Mutating a minibinder against a DUF4375 domain protein

The starting design was a helical minibinder of 92 residues, modelled against a DUF4375 domain-containing protein from Lactobacillales. Every structure and outcome here was computed, so anything said about binding is a prediction and was never measured.

Target sequence: MEELTGYNLPDGDYWVKKVQQDENGTLIVLESKKFLVTILFGGFVYALLCSDESGLQKRNHQWLDKFAGVSLIDEAFFKLSNSEFIDFIKDQTFGFYEDFDFKHFVAWTEDNIIEVIAHYEPEIEIQEKKLK

Starting binder sequence: SVIDALRSFVSPDIREALKELARALSEAKNEEEAQEAIDDFFDDYPSDGMDILRAMLKRSMERLREENVPESEYGRILATQVRTLIRPLESQ

Here is the predicted structure of the unmutated complex.
Amino acid sequence: MEELTGYNLPDGDYWVKKVQQDENGTLIVLESKKFLVTILFGGFVYALLCSDESGLQKRNHQWLDKFAGVSLIDEAFFKLSNSEFIDFIKDQTFGFYEDFDFKHFVAWTEDNIIEVIAHYEPEIEIQEKKLK
Amino acid sequence: SVIDALRSFVSPDIREALKELARALSEAKNEEEAQEAIDDFFDDYPSDGMDILRAMLKRSMERLREENVPESEYGRILATQVRTLIRPLESQ
């Protein structure tokens, strides 16, 4: 059974400020009016997918149906323990990683969806912005 | 976990040997030659952790066969798996 775990980011409308992959890992920075959220995968990731939301409409519709509707959209960052993307990656490698415990991390913002397949939890830092 | 077990057995010397296995696999022309390269490598590196890696390659070979992948591609595909294996072992 597919299982979804939210990360309980502070309320707000988030957008993707930065996606970067380099020798230090894979970094996703989400921003809202009040918060800056840094998500760092410091090790190896099996896949990174950056999509406009409009490119994933069918899957997103299926997810909203499967996970009881609109509450999923209110989770800007969440994890799936099973997913079609995990299955796809394992299938593409001809079973080589079959016994690896992959997780599918999703940053779903208004315009962008950033997804990562990894076998470990990212480091998440939340900073409250100063307002003037 | 599978990754933890592999990390405990994959030393710098074995990482270099894995590069040689990848080169041998890339030169394999069919399933038999790919299997010979695999068998020769694991004859030189018998251990419980290496049994895990051998099983991973065996499963991949079985999947290639089931999907009717041309035997001329086995070496290239398996070589890619071996060549890149170290990176997951170096991360969390």

The binder sat with helices 1, 4 and 5 against a largely aromatic stretch of the target. Binder residues Arg63, Leu64, Glu67, Val69 and Ile77 surrounded target Phe94, while Leu53, Met56, Leu57, Gln81 and Leu85 gathered around target Phe96. Helix 1 covered target Phe100 and His119, and the end of helix 5 lay along target Gly43, Phe44 and Tyr46. Binder Arg59 and Arg63 formed salt bridges with target Asp99 and Asp91, respectively.

A script chose the mutations, all in the binder. Each step was built on and compared with the best design so far, called the parent.

1. Ile3Leu + Leu6Tyr + Arg7Gln changed helix 1, where Ile3 lay against target Phe100 and His119, Leu6 met Phe100, and Arg7 grazed His119. The variant underperformed in silico. None of the new side chains held a lasting contact, so the loss probably came from uncovering this patch, though no one mutation could be blamed.

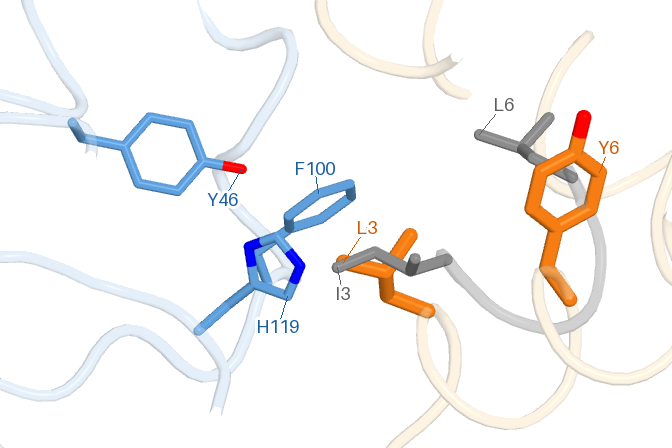
Ile3Leu and Leu6Tyr near target Tyr46, Phe100 and His119, with old side chains in gray, new ones in orange and target residues in blue. Throughout, dashed lines are the polar contacts of just the one model drawn; the text follows the consensus of the predictions, so the two can differ.

2. Met56Tyr + Arg59Met altered helix 4. Met56 had touched target Phe96 and Phe100. Arg59 had lain along target Gly95 and Glu98, hydrogen bonding to the Gly95 backbone and pairing with Asp99. The predicted loss was large, and the model could not place the binder reliably. Methionine can make neither of arginine's polar interactions, and a rigid tyrosine may also have fitted poorly between the target's rings.

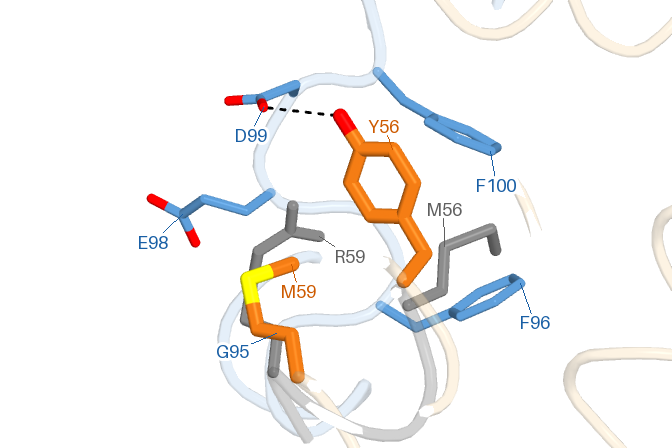
Met56Tyr and Arg59Met beside target Gly95, Phe96, Glu98, Asp99 and Phe100.

3. Leu64Ile + Gln92His replaced a contact with target Phe94 and the C-terminal contact with target Tyr120. The design ranked about level with the parent, which was retained. Ile64 still met Phe94, His92 had no regular partner, and binder Arg59 stopped resting on target Gly95. This suggested that the Tyr120 contact was dispensable and that position 64 could accept another aliphatic residue.

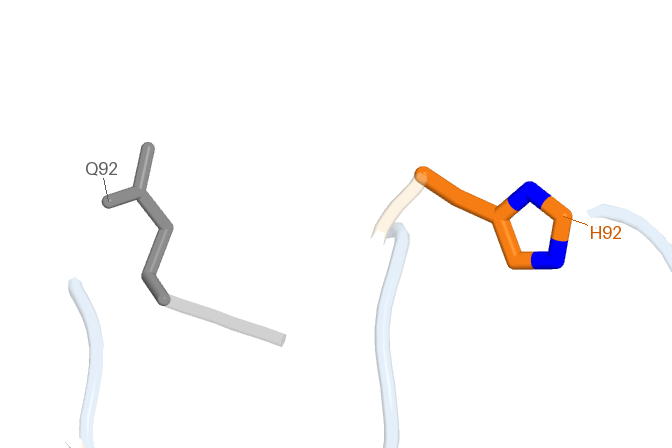
Gln92His with the old binder superimposed on the new pose, and no target residue near enough to be drawn.

4. Ile3Leu + Arg59Gly + Ile77Met involved all three contacting helices: Ile3 at target Phe100 and His119, Arg59 at Gly95, Glu98 and Asp99, and Ile77 at Phe94. The variant ranked far lower and gave no trustworthy binding arrangement. Glycine removes the salt bridge and tends to destabilize helices, making Arg59Gly a likely culprit, although Ile3Leu had also been part of an earlier loss.

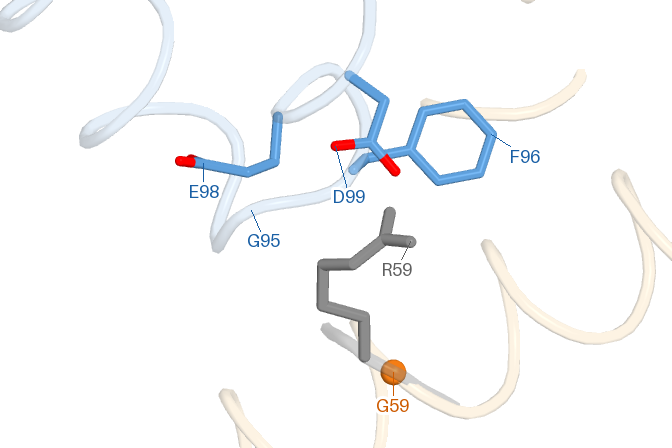
Arg59Gly next to target Gly95, Phe96, Glu98 and Asp99.

5. Arg63Gln + Leu64Arg changed neighbors that both touched target Phe94, with Arg63 also pairing with target Asp91. By the model, this design was much less likely to bind, and its placement was uncertain. Glutamine could not keep the salt bridge, and arginine at 64 probably pushed a charge into the hydrophobic pocket around the ring.

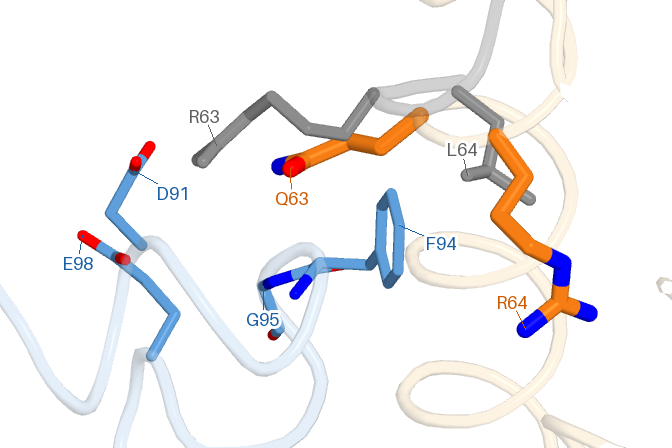
Arg63Gln and Leu64Arg around target Asp91, Phe94, Gly95 and Glu98.

6. Ile3His + Leu85Gln put polar residues where Ile3 had covered target Phe100 and His119 and Leu85 had met target Phe96. The pair ranked lower. His3 kept its partners and hydrogen bonded to His119, but Gln85 only brushed Phe96 and Tyr97. Binder Arg63 and Thr84 gained polar links to target Glu98 and Tyr97, while Val2 lost target Asp99 and Pro88 lost Phe44. The added polar bonds apparently did not make up for the poorer packing.

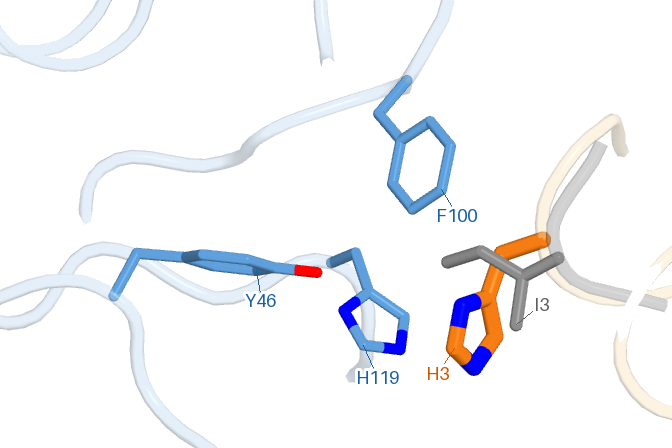
Ile3His alongside target Tyr46, Phe100 and His119.

7. Glu67Val + Arg87Tyr removed a glutamate that touched target Phe94 while sitting near the similarly charged Asp91, and an arginine that lay against target Phe44. The result was a predicted loss. Both replacements kept their aromatic partners, but binder Ser60 lost its hydrogen bond to the Phe94 backbone. Valine's modest helix propensity may have offset any relief of repulsion, though the contacts gave no clear explanation.

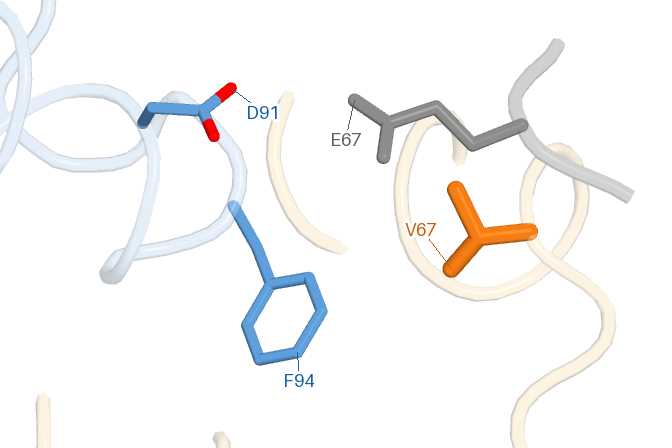
Glu67Val beside target Asp91 and Phe94.

8. Ser60Met + Arg63Asn + Gln92Ser replaced the serine bonded to the target Phe94 backbone, the arginine touching Phe94 and Asp91, and the glutamine at Tyr120. The combination underperformed in silico. Met60 reached both Phe94 and Phe96, and Asn63 took over the backbone bond, but the Asp91 salt bridge was gone and Ser92 made no consistent contact. Binder Arg59 picked up a salt bridge to target Glu98, Gln81 switched its hydrogen bond from target Thr93 to Tyr97, Leu85 left Phe96, and Val2 left Asp99. With so much rearranged, the cause remained unclear.

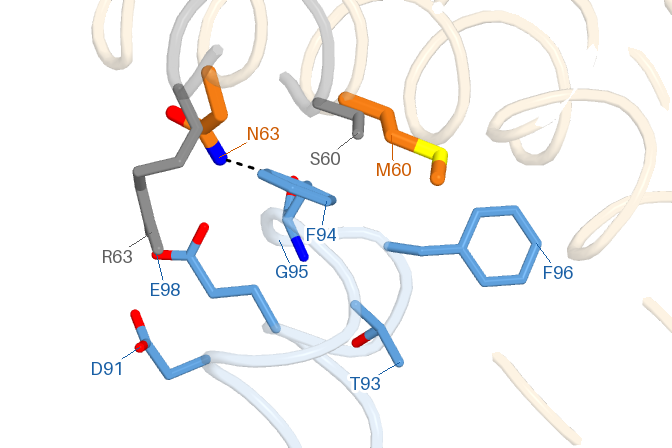
Ser60Met and Arg63Asn among target Asp91, Phe94, Gly95, Phe96 and Glu98.

9. Val2Ala + Ser60Gln shortened the residue against target Asp99 and Phe100 and lengthened the one bonded to the Phe94 backbone. The variant ranked far below the parent, with no dependable model of the complex. A polar amide may have been unwelcome between Phe94 and Phe96, and alanine offered Phe100 less cover.

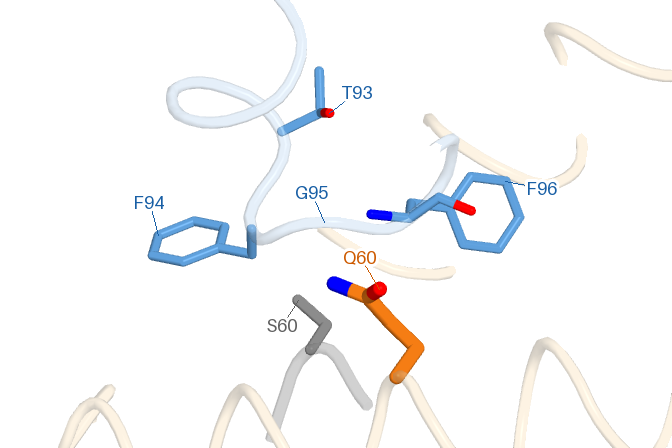
Ser60Gln near target Thr93, Phe94, Gly95 and Phe96.

10. Ile3Arg + Gln92Asn changed both ends of the binder, where Ile3 met target Phe100 and His119 and Gln92 met target Tyr120. The model judged binding less likely. Arg3 kept only His119, and Asn92 just skimmed target Gly43 and Tyr120. Since losing Tyr120 had been tolerated in step 3, the missing hydrophobic contact with Phe100 was the likelier cause.

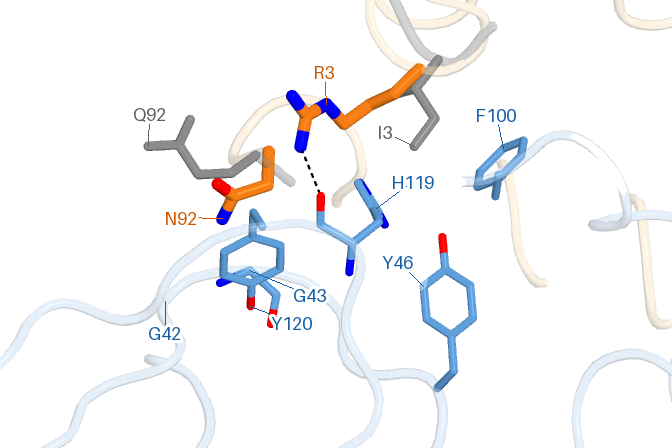
Ile3Arg and Gln92Asn with target Gly43, Tyr46, Phe100, His119 and Tyr120.

11. Ser60Asn + Val69Ala concerned target Phe94, whose backbone bonded to Ser60 and which also touched Val69 in the binder's loop. This design ranked lower. Asn60 preserved the bond and reached target Phe96, but Ala69 fell out of contact and binder Leu53 lost Phe96. Shrinking the valine plausibly opened one side of the Phe94 pocket.

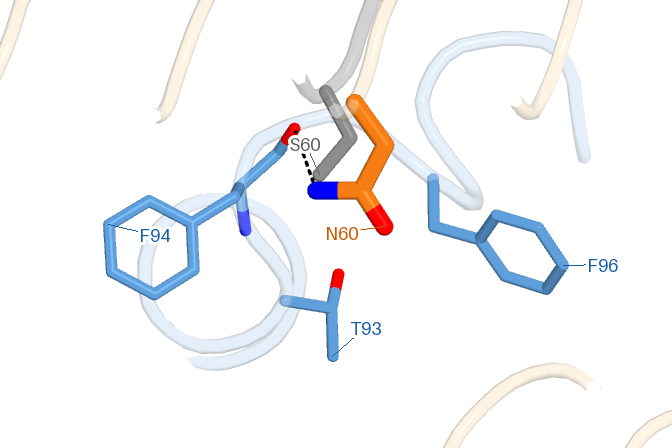
Ser60Asn beside target Thr93, Phe94 and Phe96.

12. Ile3Met + Glu67Asp were conservative changes to the residues at target Phe100 and His119 and at target Phe94, respectively. They brought a predicted loss. Met3 kept isoleucine's partners and binder Arg63 gained a salt bridge to target Glu98, but Asp67 scarcely reached Phe94. The shorter side chain, which is also less suited to a helix, was the more likely problem.

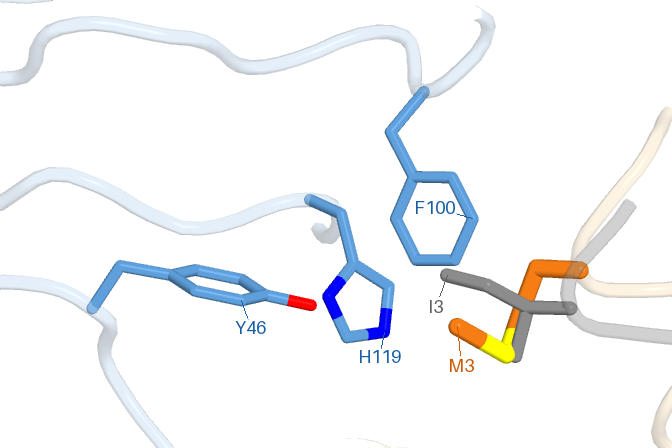
Ile3Met against target Tyr46, Phe100 and His119.

13. Leu64Met + Pro88Ala replaced a leucine on target Phe94 and a helix 5 proline that touched target Phe44 and Tyr46. The variant outperformed the parent in silico and became the new parent. Met64 stayed on Phe94, Ala88 kept only Phe44, and binder Ser60 lost its backbone bond, so the contacts alone did not explain the gain. Alanine may have steadied the helix by restoring the backbone NH that proline lacks, or flexible methionine may have fitted the ring better.

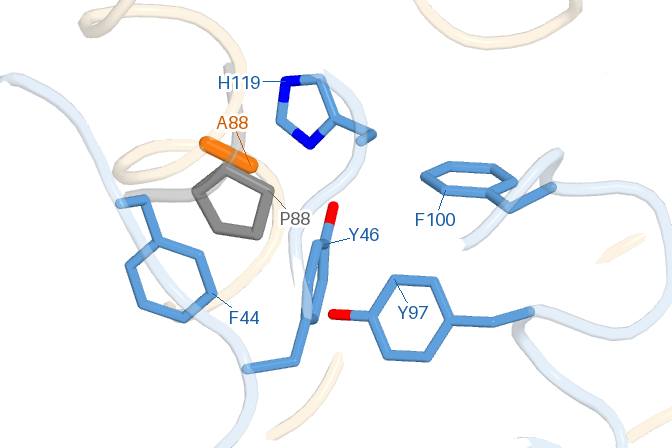
Pro88Ala near target Phe44, Tyr46, Tyr97, Phe100 and His119.

14. Ile3Met + Ser60Met + Gln81Arg came next. In the new parent, Ile3 touched target Phe100 and His119, Ser60 touched Phe96, and Gln81 met Phe96 while bonding to the Thr93 backbone. The design ranked higher, and all three mutations were carried forward. Met3 kept the same partners, Met60 spanned Phe94 and Phe96, and Arg81 stretched along Thr93, Phe96 and Tyr97, hydrogen bonding to Tyr97. Fuller coverage of the aromatics probably helped. Both methionines had appeared in losing combinations, however, so their value may have depended on context, and no single mutation could be credited.

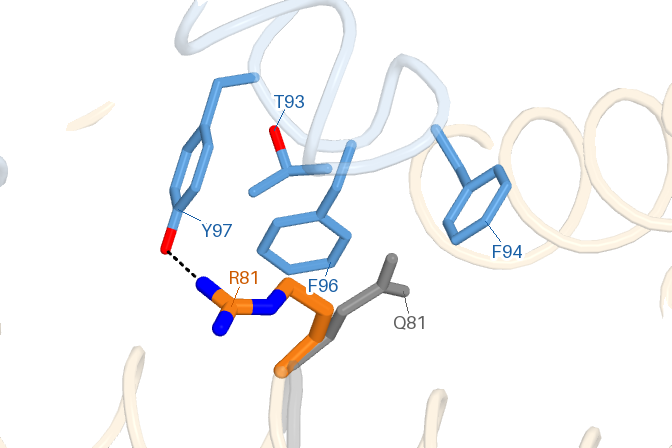
Gln81Arg beside target Thr93, Phe94, Phe96 and Tyr97.

15. Glu27Ala + Arg81Asn + Ser91Ala changed a helix 2 residue outside the interface, the arginine along target Thr93, Phe96 and Tyr97, and a serine that touched target Gly43 and bonded to the Phe44 backbone. By the model, the variant was less likely to bind. Ala27 stayed clear of the target. Asn81 met Phe96 and bonded to the Thr93 backbone but missed Tyr97, while Ala91 touched Gly43 and Phe44 without a hydrogen bond. Either lost bond could have mattered.

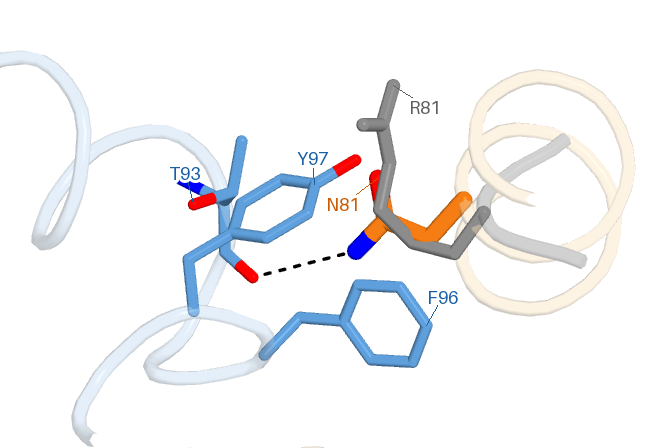
Arg81Asn next to target Thr93, Phe96 and Tyr97.

16. Val2Thr + Asp51Asn + Arg81Leu altered the valine at target Asp99 and Phe100, an aspartate with no target partner, and the arginine bonded to target Tyr97. It underperformed in silico. Thr2 kept Phe100 and bonded to the Asp99 backbone, Asn51 remained uninvolved, and binder Leu6 and Ser91 gained packing with target Phe100 and Phe44. Leu81 touched the same residues as arginine but could not bond to Tyr97, hinting that this position needed a polar tip as well as bulk.

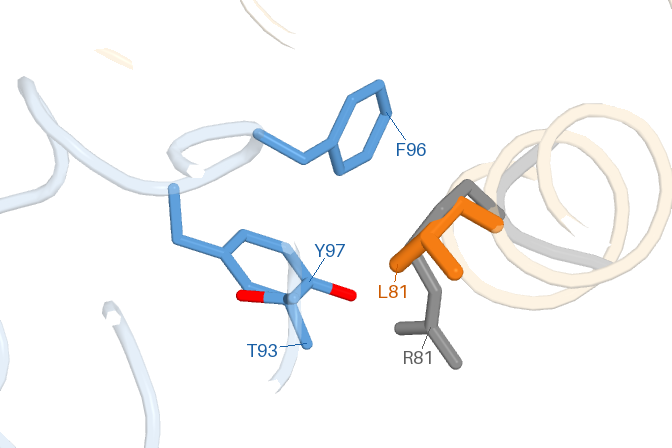
Arg81Leu against target Thr93, Phe96 and Tyr97.

17. Val2Ala + Arg59Gly + Glu67Tyr replaced Val2 at target Asp99 and Phe100, Arg59 at Gly95, Glu98 and Asp99, and Glu67 at Phe94. A large predicted loss followed. Ala2 and Tyr67 kept those packing partners, but Gly59 managed only a faint contact with Phe94. Binder Arg7 gained a bond to target His119, while Ile77 lost Phe94 and Gln92 lost target Gly43. As in steps 2 and 4, removal of Arg59's salt bridge and backbone bond was the leading suspect.

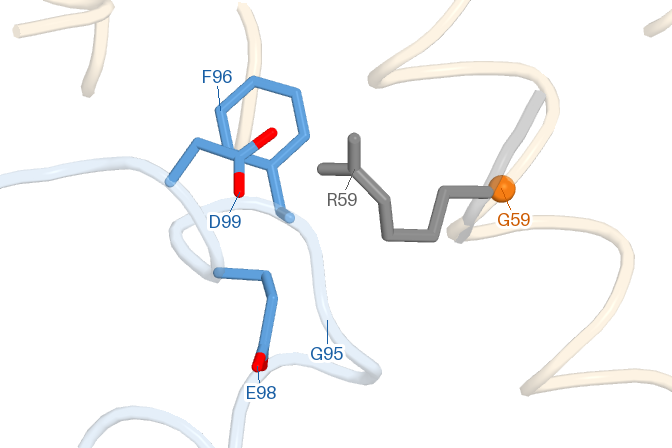
Arg59Gly with target Gly95, Phe96, Glu98 and Asp99.

18. Glu16Arg + Glu67Arg reversed the charge of a helix 2 residue off the interface and of the glutamate near target Asp91 and Phe94. The design ranked far lower. Arg67 did form a salt bridge with Asp91 and still touched Phe94, Arg16 did not engage the target, and binder Gln92 lost target Gly43. These contacts did not account for such a drop; the reversals may have upset charge interactions within the binder.

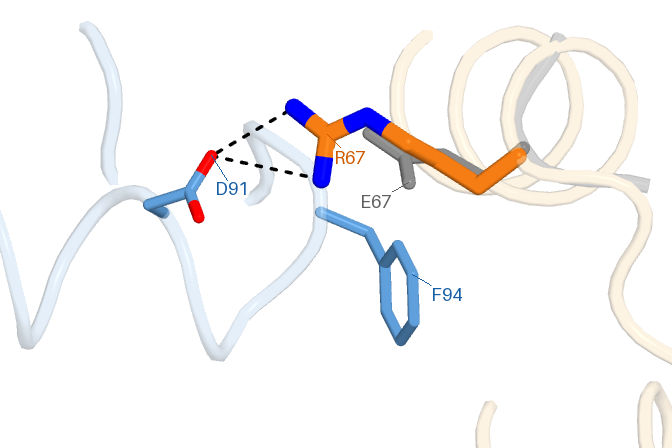
Glu67Arg beside target Asp91 and Phe94.

19. Glu67Arg + Arg81Asn changed the glutamate by target Asp91 and Phe94 together with the arginine across target Thr93, Phe96 and Tyr97. This was a predicted loss. Arg67 paired with Asp91 but left Phe94, and Asn81 kept Phe96 and bonded to the Thr93 backbone while losing Tyr97. Binder Ser91 gained packing with target Phe44, and Gln92 lost Gly43. The new salt bridge apparently could not compensate for reduced contact with the aromatics.

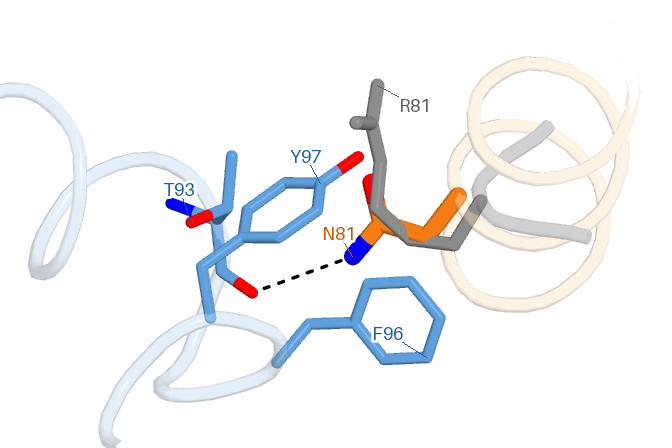
Arg81Asn near target Thr93, Phe96 and Tyr97.

The best design overall came from step 14 and carried Ile3Met + Ser60Met + Leu64Met + Gln81Arg + Pro88Ala. It ranked far higher than the start, with a confidently predicted interface.

Final binder sequence: SVMDALRSFVSPDIREALKELARALSEAKNEEEAQEAIDDFFDDYPSDGMDILRAMLKRMMERMREENVPESEYGRILATRVRTLIRALESQ

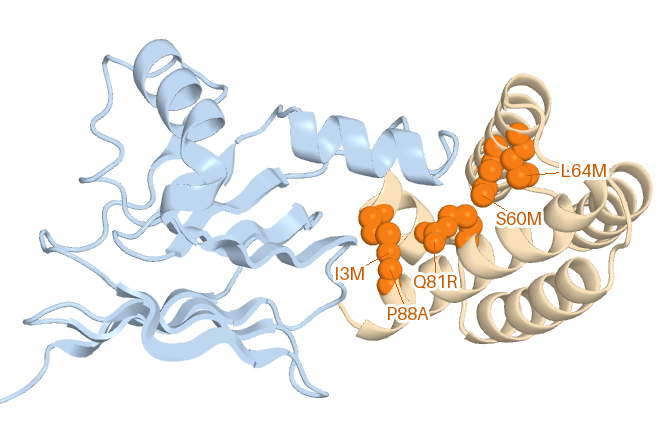
The whole final complex, with the target in pale blue, the binder in pale orange and the side chains that differ from the start as orange spheres.

For this target, the predictions favored close hydrophobic coverage of Phe94, Phe96 and Phe100. In the binder, that meant Met60 between the first two rings, Met64, Val69 and Ile77 around Phe94, Met56, Leu57 and Leu85 around Phe96, and Val2 and Met3 over Phe100. At target Phe44, the preferred design had a helix-friendly alanine at position 88 and a backbone hydrogen bond from Ser91.

The favored polar contacts came from long arginines that could both pack and bond. Binder Arg59 held target Gly95 and Asp99, and every design without it ranked far lower. Arg81 reached target Tyr97, and Arg63 lay on target Phe94 while pairing with a nearby acid, Glu98 in the final model.

The predictions argued against polar or charged residues at binder positions 3, 64 and 85, amides at 60, and shorter side chains at 2, 69 and 81. They also favored keeping Glu67 despite its closeness to target Asp91, since every variant that replaced it ranked lower. Because mutations always came in groups, each of these preferences remained an inference.